# Side-chain swaps in a nanobody against a J domain-containing protein

The target is a J domain-containing protein from Planctomycetota.

Target sequence: MTMKQDPYELLGIERTFEIDPDLLQKRYVALSAQHHPDKFVDPIEQMDAAEMSSSINTAFQSLKDDELRANVLLELMGGPTKEQDKSLPPTLLMEMMEVREEMEEAVEQKNNDVVQKLRQWAIEEREEYLGMLGQLFAKIGKDQVTEEQGKQIRLHLNSLRYIERMLEQTPEEV

Starting nanobody, numbered sequentially along the chain: QVQLQESGGGLVQAGGSLRLSCAASGNSSSEYTAGWYRQAPGKEREFVAAITPSGRTYYADSVKGRFTISRDNAKNTVYLQMNSLKPEDTAVYYCASKSDLYWGQGTQVTVSS

Here is the predicted structure of the unmutated complex.
């Protein structure tokens, strides 16, 4: 999917990592209503409205999720994509190997207490990464990222993706 | 919030030894992997060694057999014993904790030929 338009610009919200979710929703609803195809009789106008509605929805989805929003923001600021920089901290990889081993054993033994403990650990890690991302973005403000800033943010995003994958691949209970 | 403080760096002759310490304070947990990295002038920061909560250790090939990482969980401190030091080991050494989210300020190690 190519992003041909800045979703912050399309939705008319400030280009920041921290956003007001109620404002995001309000802008989405208002713009969706304004460009609803049913408001038009002319077939060309209906097609234009449908295309705009699709763009509005895509923009909303990309900003609604914290991880997706951080990736979008980094790219807009001139930073590397996941495809351009796949770096992960070696210590995260080592730690995740041990966590995955413990989780696999807990699932096999149907030990729900350990499964919950490990999932809670991952949720807390996720919160830490999101907090660090927010601090980094706030420090940079509206500027383009330097090479070093872009690499640092990308490393945290890759790490966050790894944590989220663990949560997605494990049961919520056993 | 975690604060990490390295110590034990200095100037040493090639073939010598140094022991680095990394003391953690705040709400740091010994349940996370801790590690050492180094950065020589004009080079990228590189991995040196790590120790997991279970006590497994990992080393970069360039230091294997010469460096030993250890941890005293009661003191919330990680150590790097560096033996048979070479001039190419000259760098600022940084400790890191909690999946490299927290870093110390670094300690200089200089190995003279």
């Amino acid at each position: 999917m190519t992003m041909k338009q800045d979703p912050y610009e399309l939705l008319g919200i400030e280009r920041t990592f921290e956003i007001d979710p109620d404002l995001l929703q309000k802008r989405y609803v208002a713009l969706s209503a304004q460009h609803h195809p049913d408001k038009f009789v002319d077939p060309i106008e209906q097609m234009d409205a449908a295309e705009m509605s699709s763009s509005i929805n895509t923009a909303f989805q990309s900003l609604k999720d914290d991880e997706l929003r951080a990736n979008v923001l980094l790219e807009l600021m001139g930073g590397p994509t996941k495809e351009q920089d796949k770096s992960l901290p070696p210590t995260l990889l080592m730690e995740m190997m041990e966590v995955r081993e413990e989780m696999e054993e807990a699932v096999e033994q149907k030990n729900n207490d350990v499964v919950q403990k490990l999932r809670q650990w991952a949720i807390e890690e996720r919160e830490e990464y999101l907090g660090m991302l927010g601090q980094l973005f706030a420090k940079i403000g509206k500027d383009q990222v330097t090479e070093e800033q872009g690499k640092q943010i990308r490393l945290h995003l890759n790490s966050l993706r790894y944590i989220e994958r663990m949560l997605e691949q494990t049961p919520e209970e056993v | 919030q975690v604060q990490l403080q390295e110590s034990g760096g200095g100037l040493v002759q090639a073939g010598g030894s140094l022991r680095l310490s990394c003391a953690a304070s705040g709400n740091s947990s010994s349940e996370y992997t801790a590690g050492w990295y180094r950065q020589a002038p004009g080079k990228e920061r590189e991995f040196v060694a790590a120790i997991t909560p279970s006590g497994r250790t990992y080393y970069a090939d360039s230091v294997k057999g010469r460096f030993t990482i250890s941890r005293d969980n009661a003191k919330n401190t990680v150590y790097l014993q560096m033996n048979s030091l070479k001039p190419e080991d000259t760098a600022v050494y940084y400790c890191a904790s909690k999946s490299d989210l927290y870093w110390g300020q670094g300690t200089q190690v200089t190995v003279s030929s």

All structures and binding effects described here are computed predictions, and none is an experimental measurement.

## 1. S54R

The swap S54R, in the binder's CDR2 loop, is predicted to strengthen binding. Ser54 offers only a hydrogen bond to target Glu98. Arg54 makes a backbone hydrogen bond with that residue, packs against target Glu98 and Glu102, and forms salt bridges with target Glu102 and Glu105. A long, positive side chain probably suits this helix because it reaches acidic groups that serine cannot. The variant becomes the parent, the design on which further swaps are made.

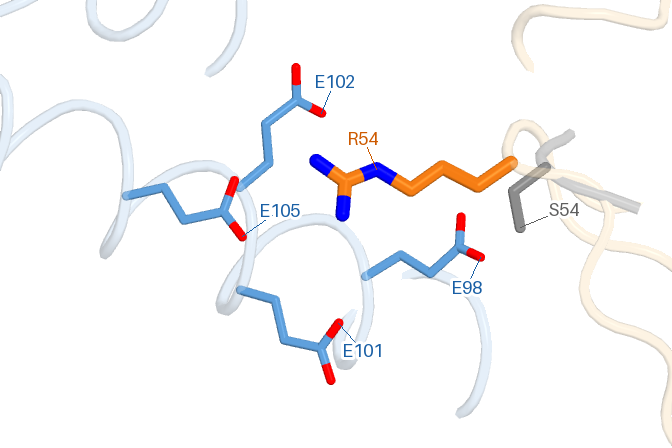
S54R beside target Glu98, Glu101, Glu102 and Glu105, with the old side chain gray, the new one orange and target residues blue. Throughout, dashed lines are the polar contacts of just the one model drawn; the text counts only contacts that most of the models share.

## 2. Y102S

With Y102S in CDR3, the modelled interaction gets much weaker. The parent's Tyr102 hydrogen-bonds to target Glu128, whereas the serine variant cannot be placed reliably on the target. Serine also has a hydroxyl, so the likely loss is the bulk and reach of the aromatic ring. The parent stays.

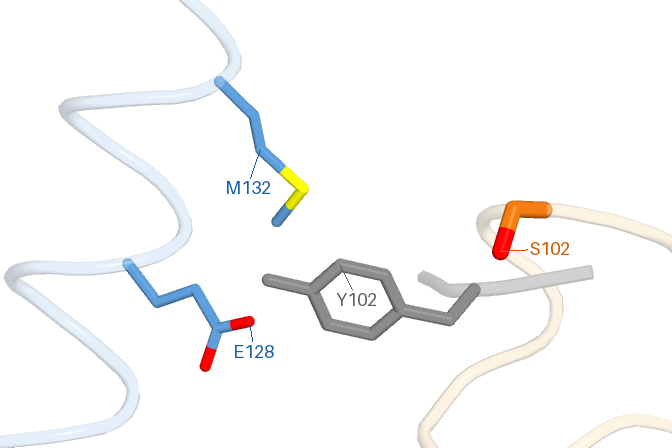
Y102S with target Glu128 and Met132.

## 3. S99V

S99V, also in CDR3, is predicted to destabilize the complex severely. Binder Ser99 rests against target Leu92 and hydrogen-bonds to target Glu95. A branched, nonpolar valine may crowd this site or alter the loop's shape, but there is no dependable structure against which to check that idea. Serine is retained.

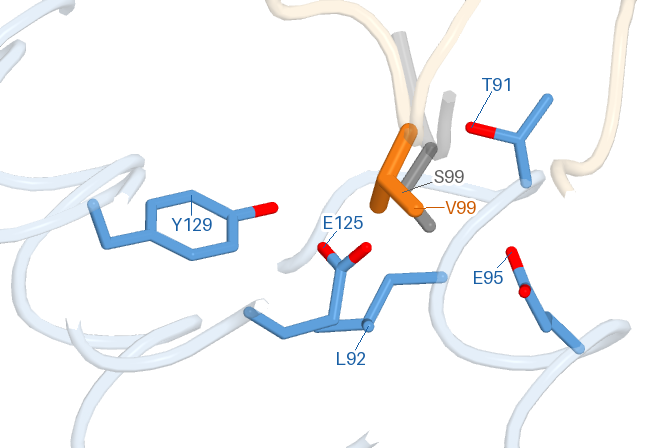
S99V among target Thr91, Leu92, Glu95 and Tyr129.

## 4. D100L

The CDR3 variant D100L is predicted to bind worse than the parent. Binder Asp100 packs against target Pro89 and Thr91, holding the latter through side-chain and backbone hydrogen bonds. Leu100, whose side chain cannot hydrogen-bond, keeps only the proline contact, and binder Arg54 loses target Glu102. These losses apparently outweigh a new hydrogen bond from binder Tyr37 to target Thr91 and new packing of binder Leu101 on target Met132. The variant is set aside.

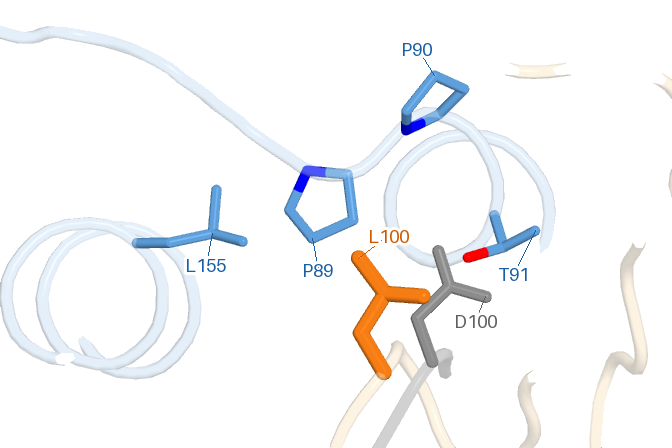
D100L near target Pro89, Pro90 and Thr91.

## 5. E31I + K98A

Together, E31I + K98A are predicted to weaken binding greatly. In the parent, CDR1 Glu31 only grazes target Glu95 and Trp121, while CDR3 Lys98 packs against target Glu128 and forms a salt bridge with it. The variant has no trustworthy bound arrangement. Loss of the charge pair could contribute, but this step cannot separate the swaps, and the parent is unchanged.

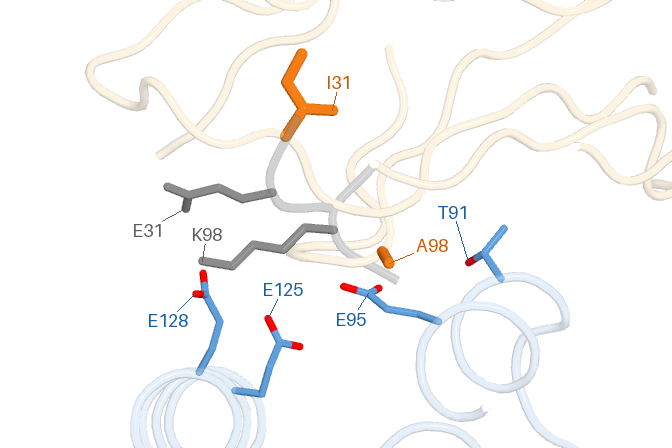
E31I + K98A laid onto the parent's pose, with target Thr91, Glu95, Glu125 and Glu128.

## 6. T33W + Y58S

The modelled interaction gets weaker with T33W + Y58S. In CDR1, Thr33 lies against target Thr91 and Glu95; Trp33 packs against and hydrogen-bonds to the glutamate but leaves the threonine. In CDR2, Ser58 still meets target Met94, with a much smaller side chain than Tyr58. Packing also disappears between binder Phe47 and target Met94, and between binder Asp100 and target Thr91. The fit seems looser, through either swap or both, and neither is kept.

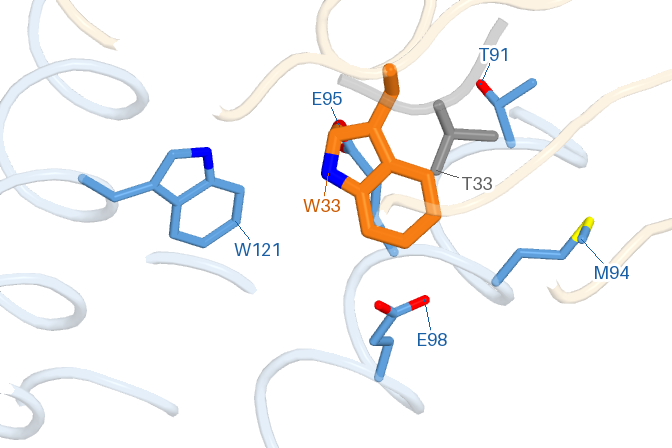
T33W with target Thr91, Met94 and Glu95.

## 7. Y32R + D100L

Y32R + D100L is predicted to stabilize the complex. In CDR1, Tyr32 packs against target Trp121 and Glu125, whereas Arg32 lies against target Trp121 and Glu95. Binder Leu100 again keeps only target Pro89. Framework Tyr37 gains packing on target Pro90 and a hydrogen bond to target Thr91, and binder Lys98 gains a salt bridge to target Glu125. Binder Arg54 stops packing on target Glu102, and binder Ser99 loses its bond to target Glu95.

Since D100L alone is unfavorable, Y32R appears to make the difference, by itself or in concert with the leucine, perhaps by adding positive charge near an acidic surface. Both swaps enter the parent.

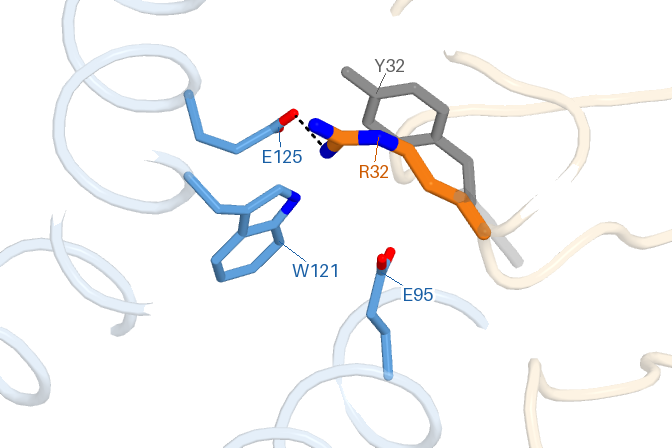
Y32R beside target Glu95, Trp121 and Glu125.

## 8. K98A

Made alone in this parent, K98A is predicted to strengthen binding. Binder Lys98 gives up its salt bridge with target Glu125. In exchange, Ala98 packs against target Thr91 and Glu95, makes a backbone hydrogen bond with that threonine, and bonds backbone to backbone with target Leu92. The small side chain probably lets CDR3 settle closer to the helix. The contrast with step 5 suggests that the surrounding sequence matters. K98A is carried forward.

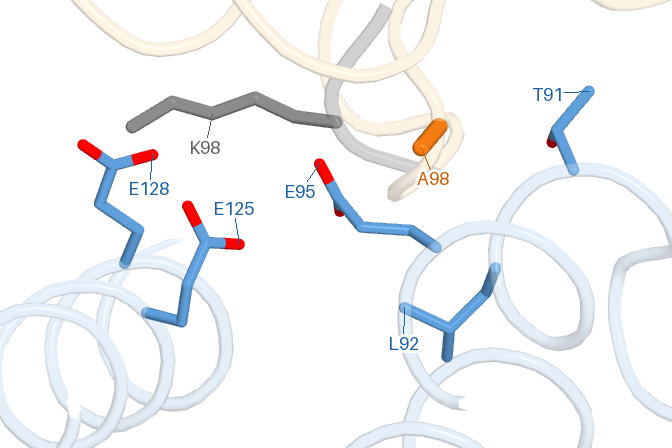
K98A with target Thr91, Leu92, Glu95 and Glu125.

## 9. T52N + L101F

The variant T52N + L101F is predicted to bind far worse. In CDR2, Thr52 packs against target Met94 and Glu98 and hydrogen-bonds to the latter, which Asn52 hardly reaches. In CDR3, Leu101 nestles among target Glu128, Tyr129, Met132 and His156, but Phe101 retains only the methionine and histidine. Binder Tyr102 loses its hold on target Glu128, and binder Arg54 trades its backbone bond with target Glu98 for a salt bridge. Both sites seem to fit poorly, so neither swap can take sole blame. Both are dropped.

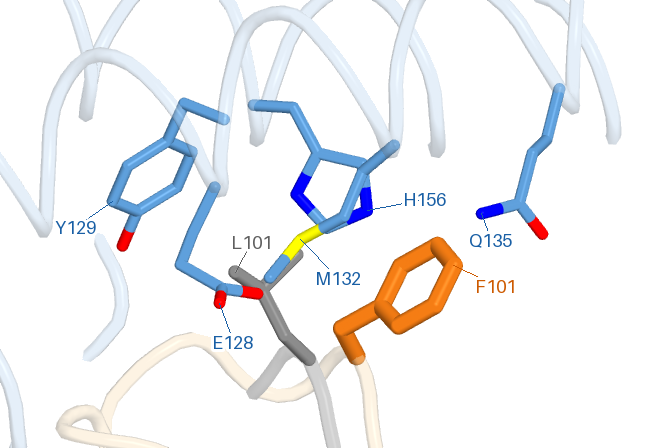
L101F among target Glu128, Tyr129, Met132 and His156.

## 10. P53R

Predicted binding is essentially unchanged by P53R in CDR2. Binder Pro53 just brushes target Glu98, while Arg53 makes a backbone hydrogen bond with it and a salt bridge with target Glu102. Binder Thr52, however, no longer packs on target Met94. That loss, or the loss of proline's rigidity, may offset the new bonds. The parent keeps proline.

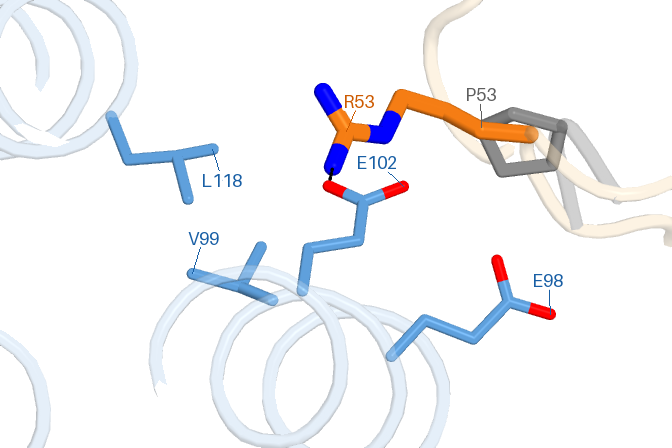
P53R near target Glu98, Val99, Glu102 and Leu118.

## 11. T52N + R56F

The CDR2 pair T52N + R56F is predicted to destabilize the complex. This time binder Asn52 preserves the packing on target Met94 and the hydrogen bond to target Glu98. Binder Phe56 merely skims target Met94, forfeiting the salt bridges that arginine makes with target Glu98 and Glu101. Binder Arg54 also loses target Glu101 and exchanges its backbone bond with target Glu98 for a salt bridge, while binder Phe47 leaves target Met94. Reduced charge pairing is a plausible cause, although R56F is not tested alone. The parent stands.

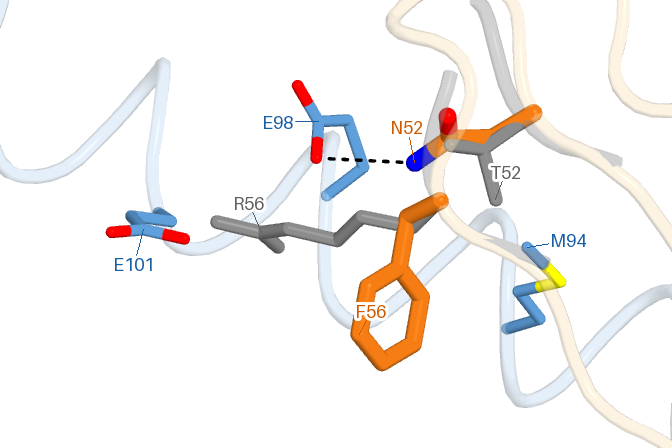
T52N + R56F with target Met94, Glu98 and Glu101.

## 12. E31I

With E31I, the modelled interaction stays about as strong. Neither side chain at this CDR1 position makes lasting contact with the target. Binder Arg32 gains a salt bridge to target Glu102 and binder Thr33 a hydrogen bond to target Glu95, while binder Thr52 loses target Met94. Both swaps of step 5 are thus tolerated once Y32R + D100L is present, a difference the contacts do not clearly explain. E31I is not adopted.

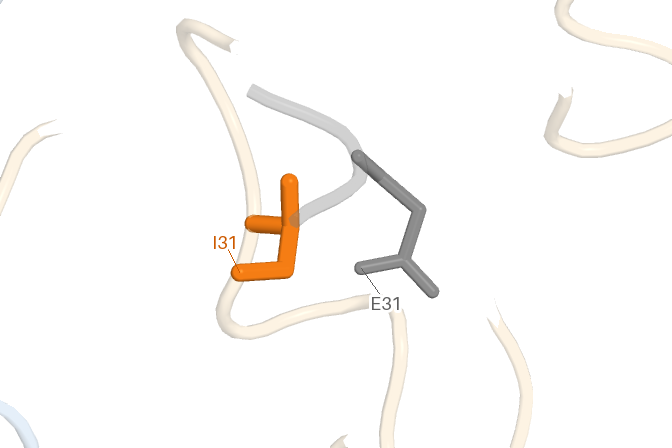
E31I, with no target residue near enough to be drawn.

## 13. Y102F

Y102F is predicted to bind about as well as the parent. Binder Phe102 lacks tyrosine's hydrogen bond to target Glu128 but still packs against it; elsewhere, binder Thr52 slips off target Met94. Read alongside Y102S, this suggests that the ring matters more than the hydroxyl. Tyrosine remains in the parent.

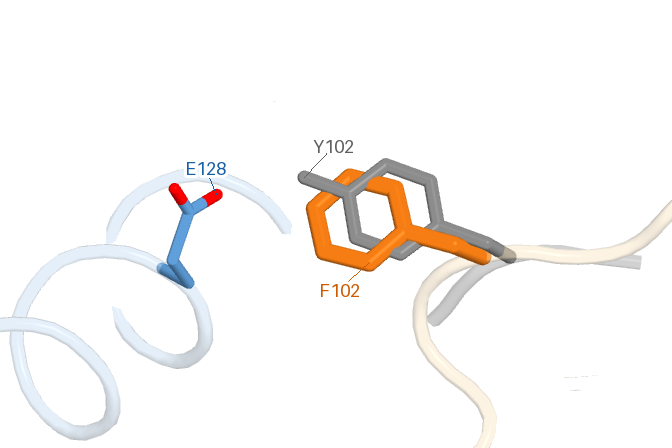
Y102F beside target Glu128.

## 14. T52D + L101Y

T52D + L101Y is predicted to weaken binding sharply. Binder Asp52 replaces threonine's packing and hydrogen bond with a negative charge close to target Glu98. Binder Tyr101 keeps only target Met132 from leucine's patch. Binder Pro53 now packs on target Glu98, and binder Arg54 again switches from a backbone bond to a salt bridge with it. Charge repulsion and an ill-fitting ring may both contribute, and the pair is discarded.

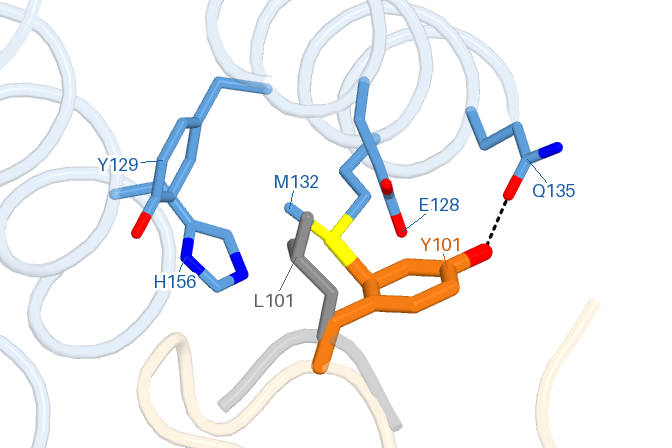
L101Y among target Glu128, Tyr129, Met132 and His156.

## 15. S97A

S97A, in CDR3, leaves the predicted stability of the complex much the same. Serine and alanine alike make only marginal contact with target Thr91, so the hydroxyl seems to add little. The parent retains Ser97.

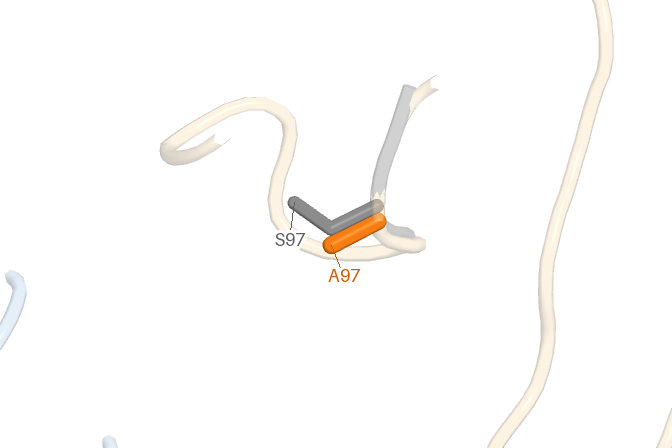
S97A, with no target residue close enough to appear.

## 16. R32G + R54Y

The modelled interaction gets far weaker under R32G + R54Y. Binder Arg32 only lightly touches target Glu95, Glu102 and Trp121. Binder Arg54 is more engaged, with packing and a backbone hydrogen bond at target Glu98 and salt bridges to target Glu101 and Glu105. No reliable pose emerges for the variant. Removing both arginines probably reduces attraction to the acidic helix, and glycine may loosen CDR1, but their shares are unknown. Both arginines stay.

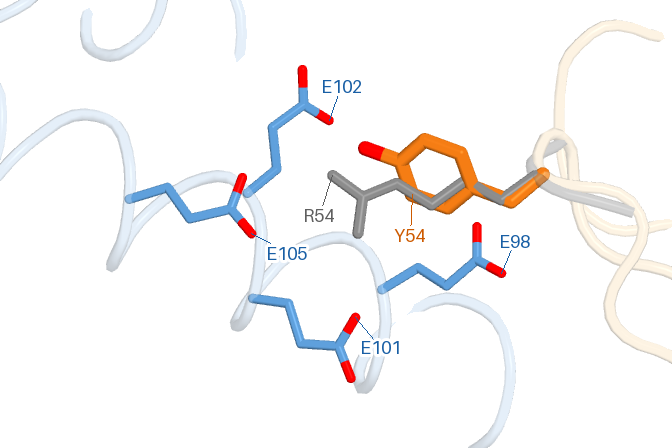
R54Y laid onto the parent's pose, with target Glu98, Glu101, Glu102 and Glu105.

## 17. T33H

The CDR1 swap T33H is predicted to destabilize the complex greatly. Binder Thr33 packs against target Glu95 and shares a backbone hydrogen bond with it, whereas His33 holds no consistent contact and the nanobody shifts. Framework Tyr37 and Phe47 both lose target Thr91. New contacts of binder Ser28, Ala50 and Pro53, with target Glu128, Thr91 and Glu95 respectively, apparently fail to compensate. The ring may be too bulky for the original fit, and the swap is rejected.

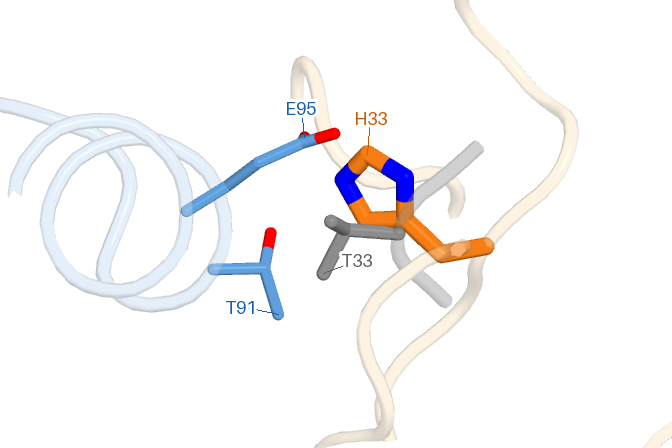
T33H with target Thr91 and Glu95, the parent laid onto the new pose.

## 18. T33D

With T33D, the nanobody is predicted to bind much worse. No convincing complex is obtained, so the new contacts are unknown. In the parent's arrangement, aspartate would put a negative charge where threonine touches target Glu95, making repulsion a reasonable inference. The parent keeps Thr33.

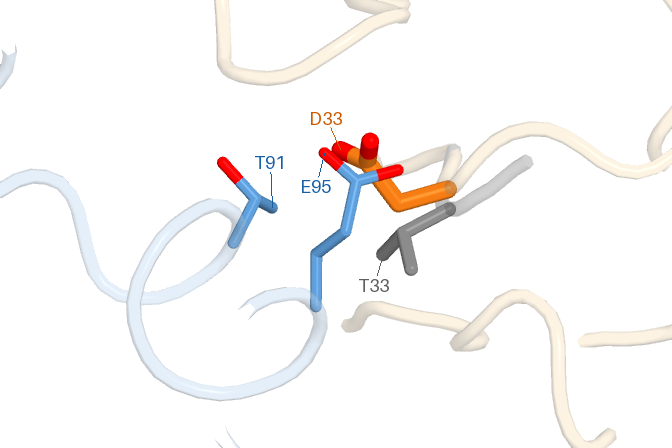
T33D laid onto the parent's pose, with target Thr91 and Glu95.

## The final design and what the target favors

The best design is the parent established in step 8, carrying Y32R + S54R + K98A + D100L. It is predicted to bind far better than the starting nanobody, and its interface is modelled with confidence.

Final sequence: QVQLQESGGGLVQAGGSLRLSCAASGNSSSERTAGWYRQAPGKEREFVAAITPRGRTYYADSVKGRFTISRDNAKNTVYLQMNSLKPEDTAVYYCASASLLYWGQGTQVTVSS

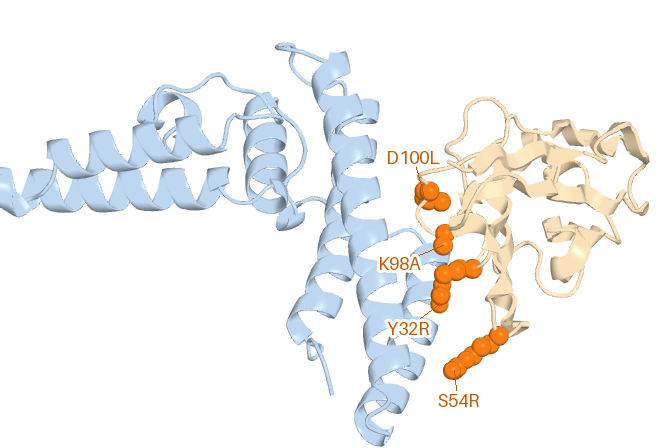
The whole final complex, with the target pale blue, the binder pale orange and the side chains that differ from the start as orange spheres.

The predictions favor long, positive side chains opposite target Glu98, Glu101 and Glu105, supplied by binder Arg54 and Arg56. Binder Arg32 is favored in combination with Leu100, which rests on target Pro89. Charge depends on placement, however: another arginine at binder position 53 brings no net gain.

Close to the target helix spanning Thr91 to Glu98, the predictions prefer small, uncharged residues: binder Thr33, Thr52 and, in the final background, Ala98. Binder Tyr37, Phe47 and Tyr58 provide aromatic cover for the patch formed by target Pro90, Thr91 and Met94. Framework Glu44, which no step varies, pairs with target Lys151.

Around target Glu128, Tyr129, Met132 and His156, the favored CDR3 has serine at position 99, leucine at 101 and an aromatic ring, tyrosine or phenylalanine, at 102. Binder positions 31 and 97 contribute little direct contact and tolerate the swaps tried in the final background.

The predictions argue against histidine or aspartate at binder position 33, valine at 99 and serine at 102. Less certainly, because the evidence comes from paired swaps, they also disfavor tryptophan at 33, asparagine or aspartate at 52, serine at 58, aromatic rings at 101, and removal of the arginines that face the acidic helix.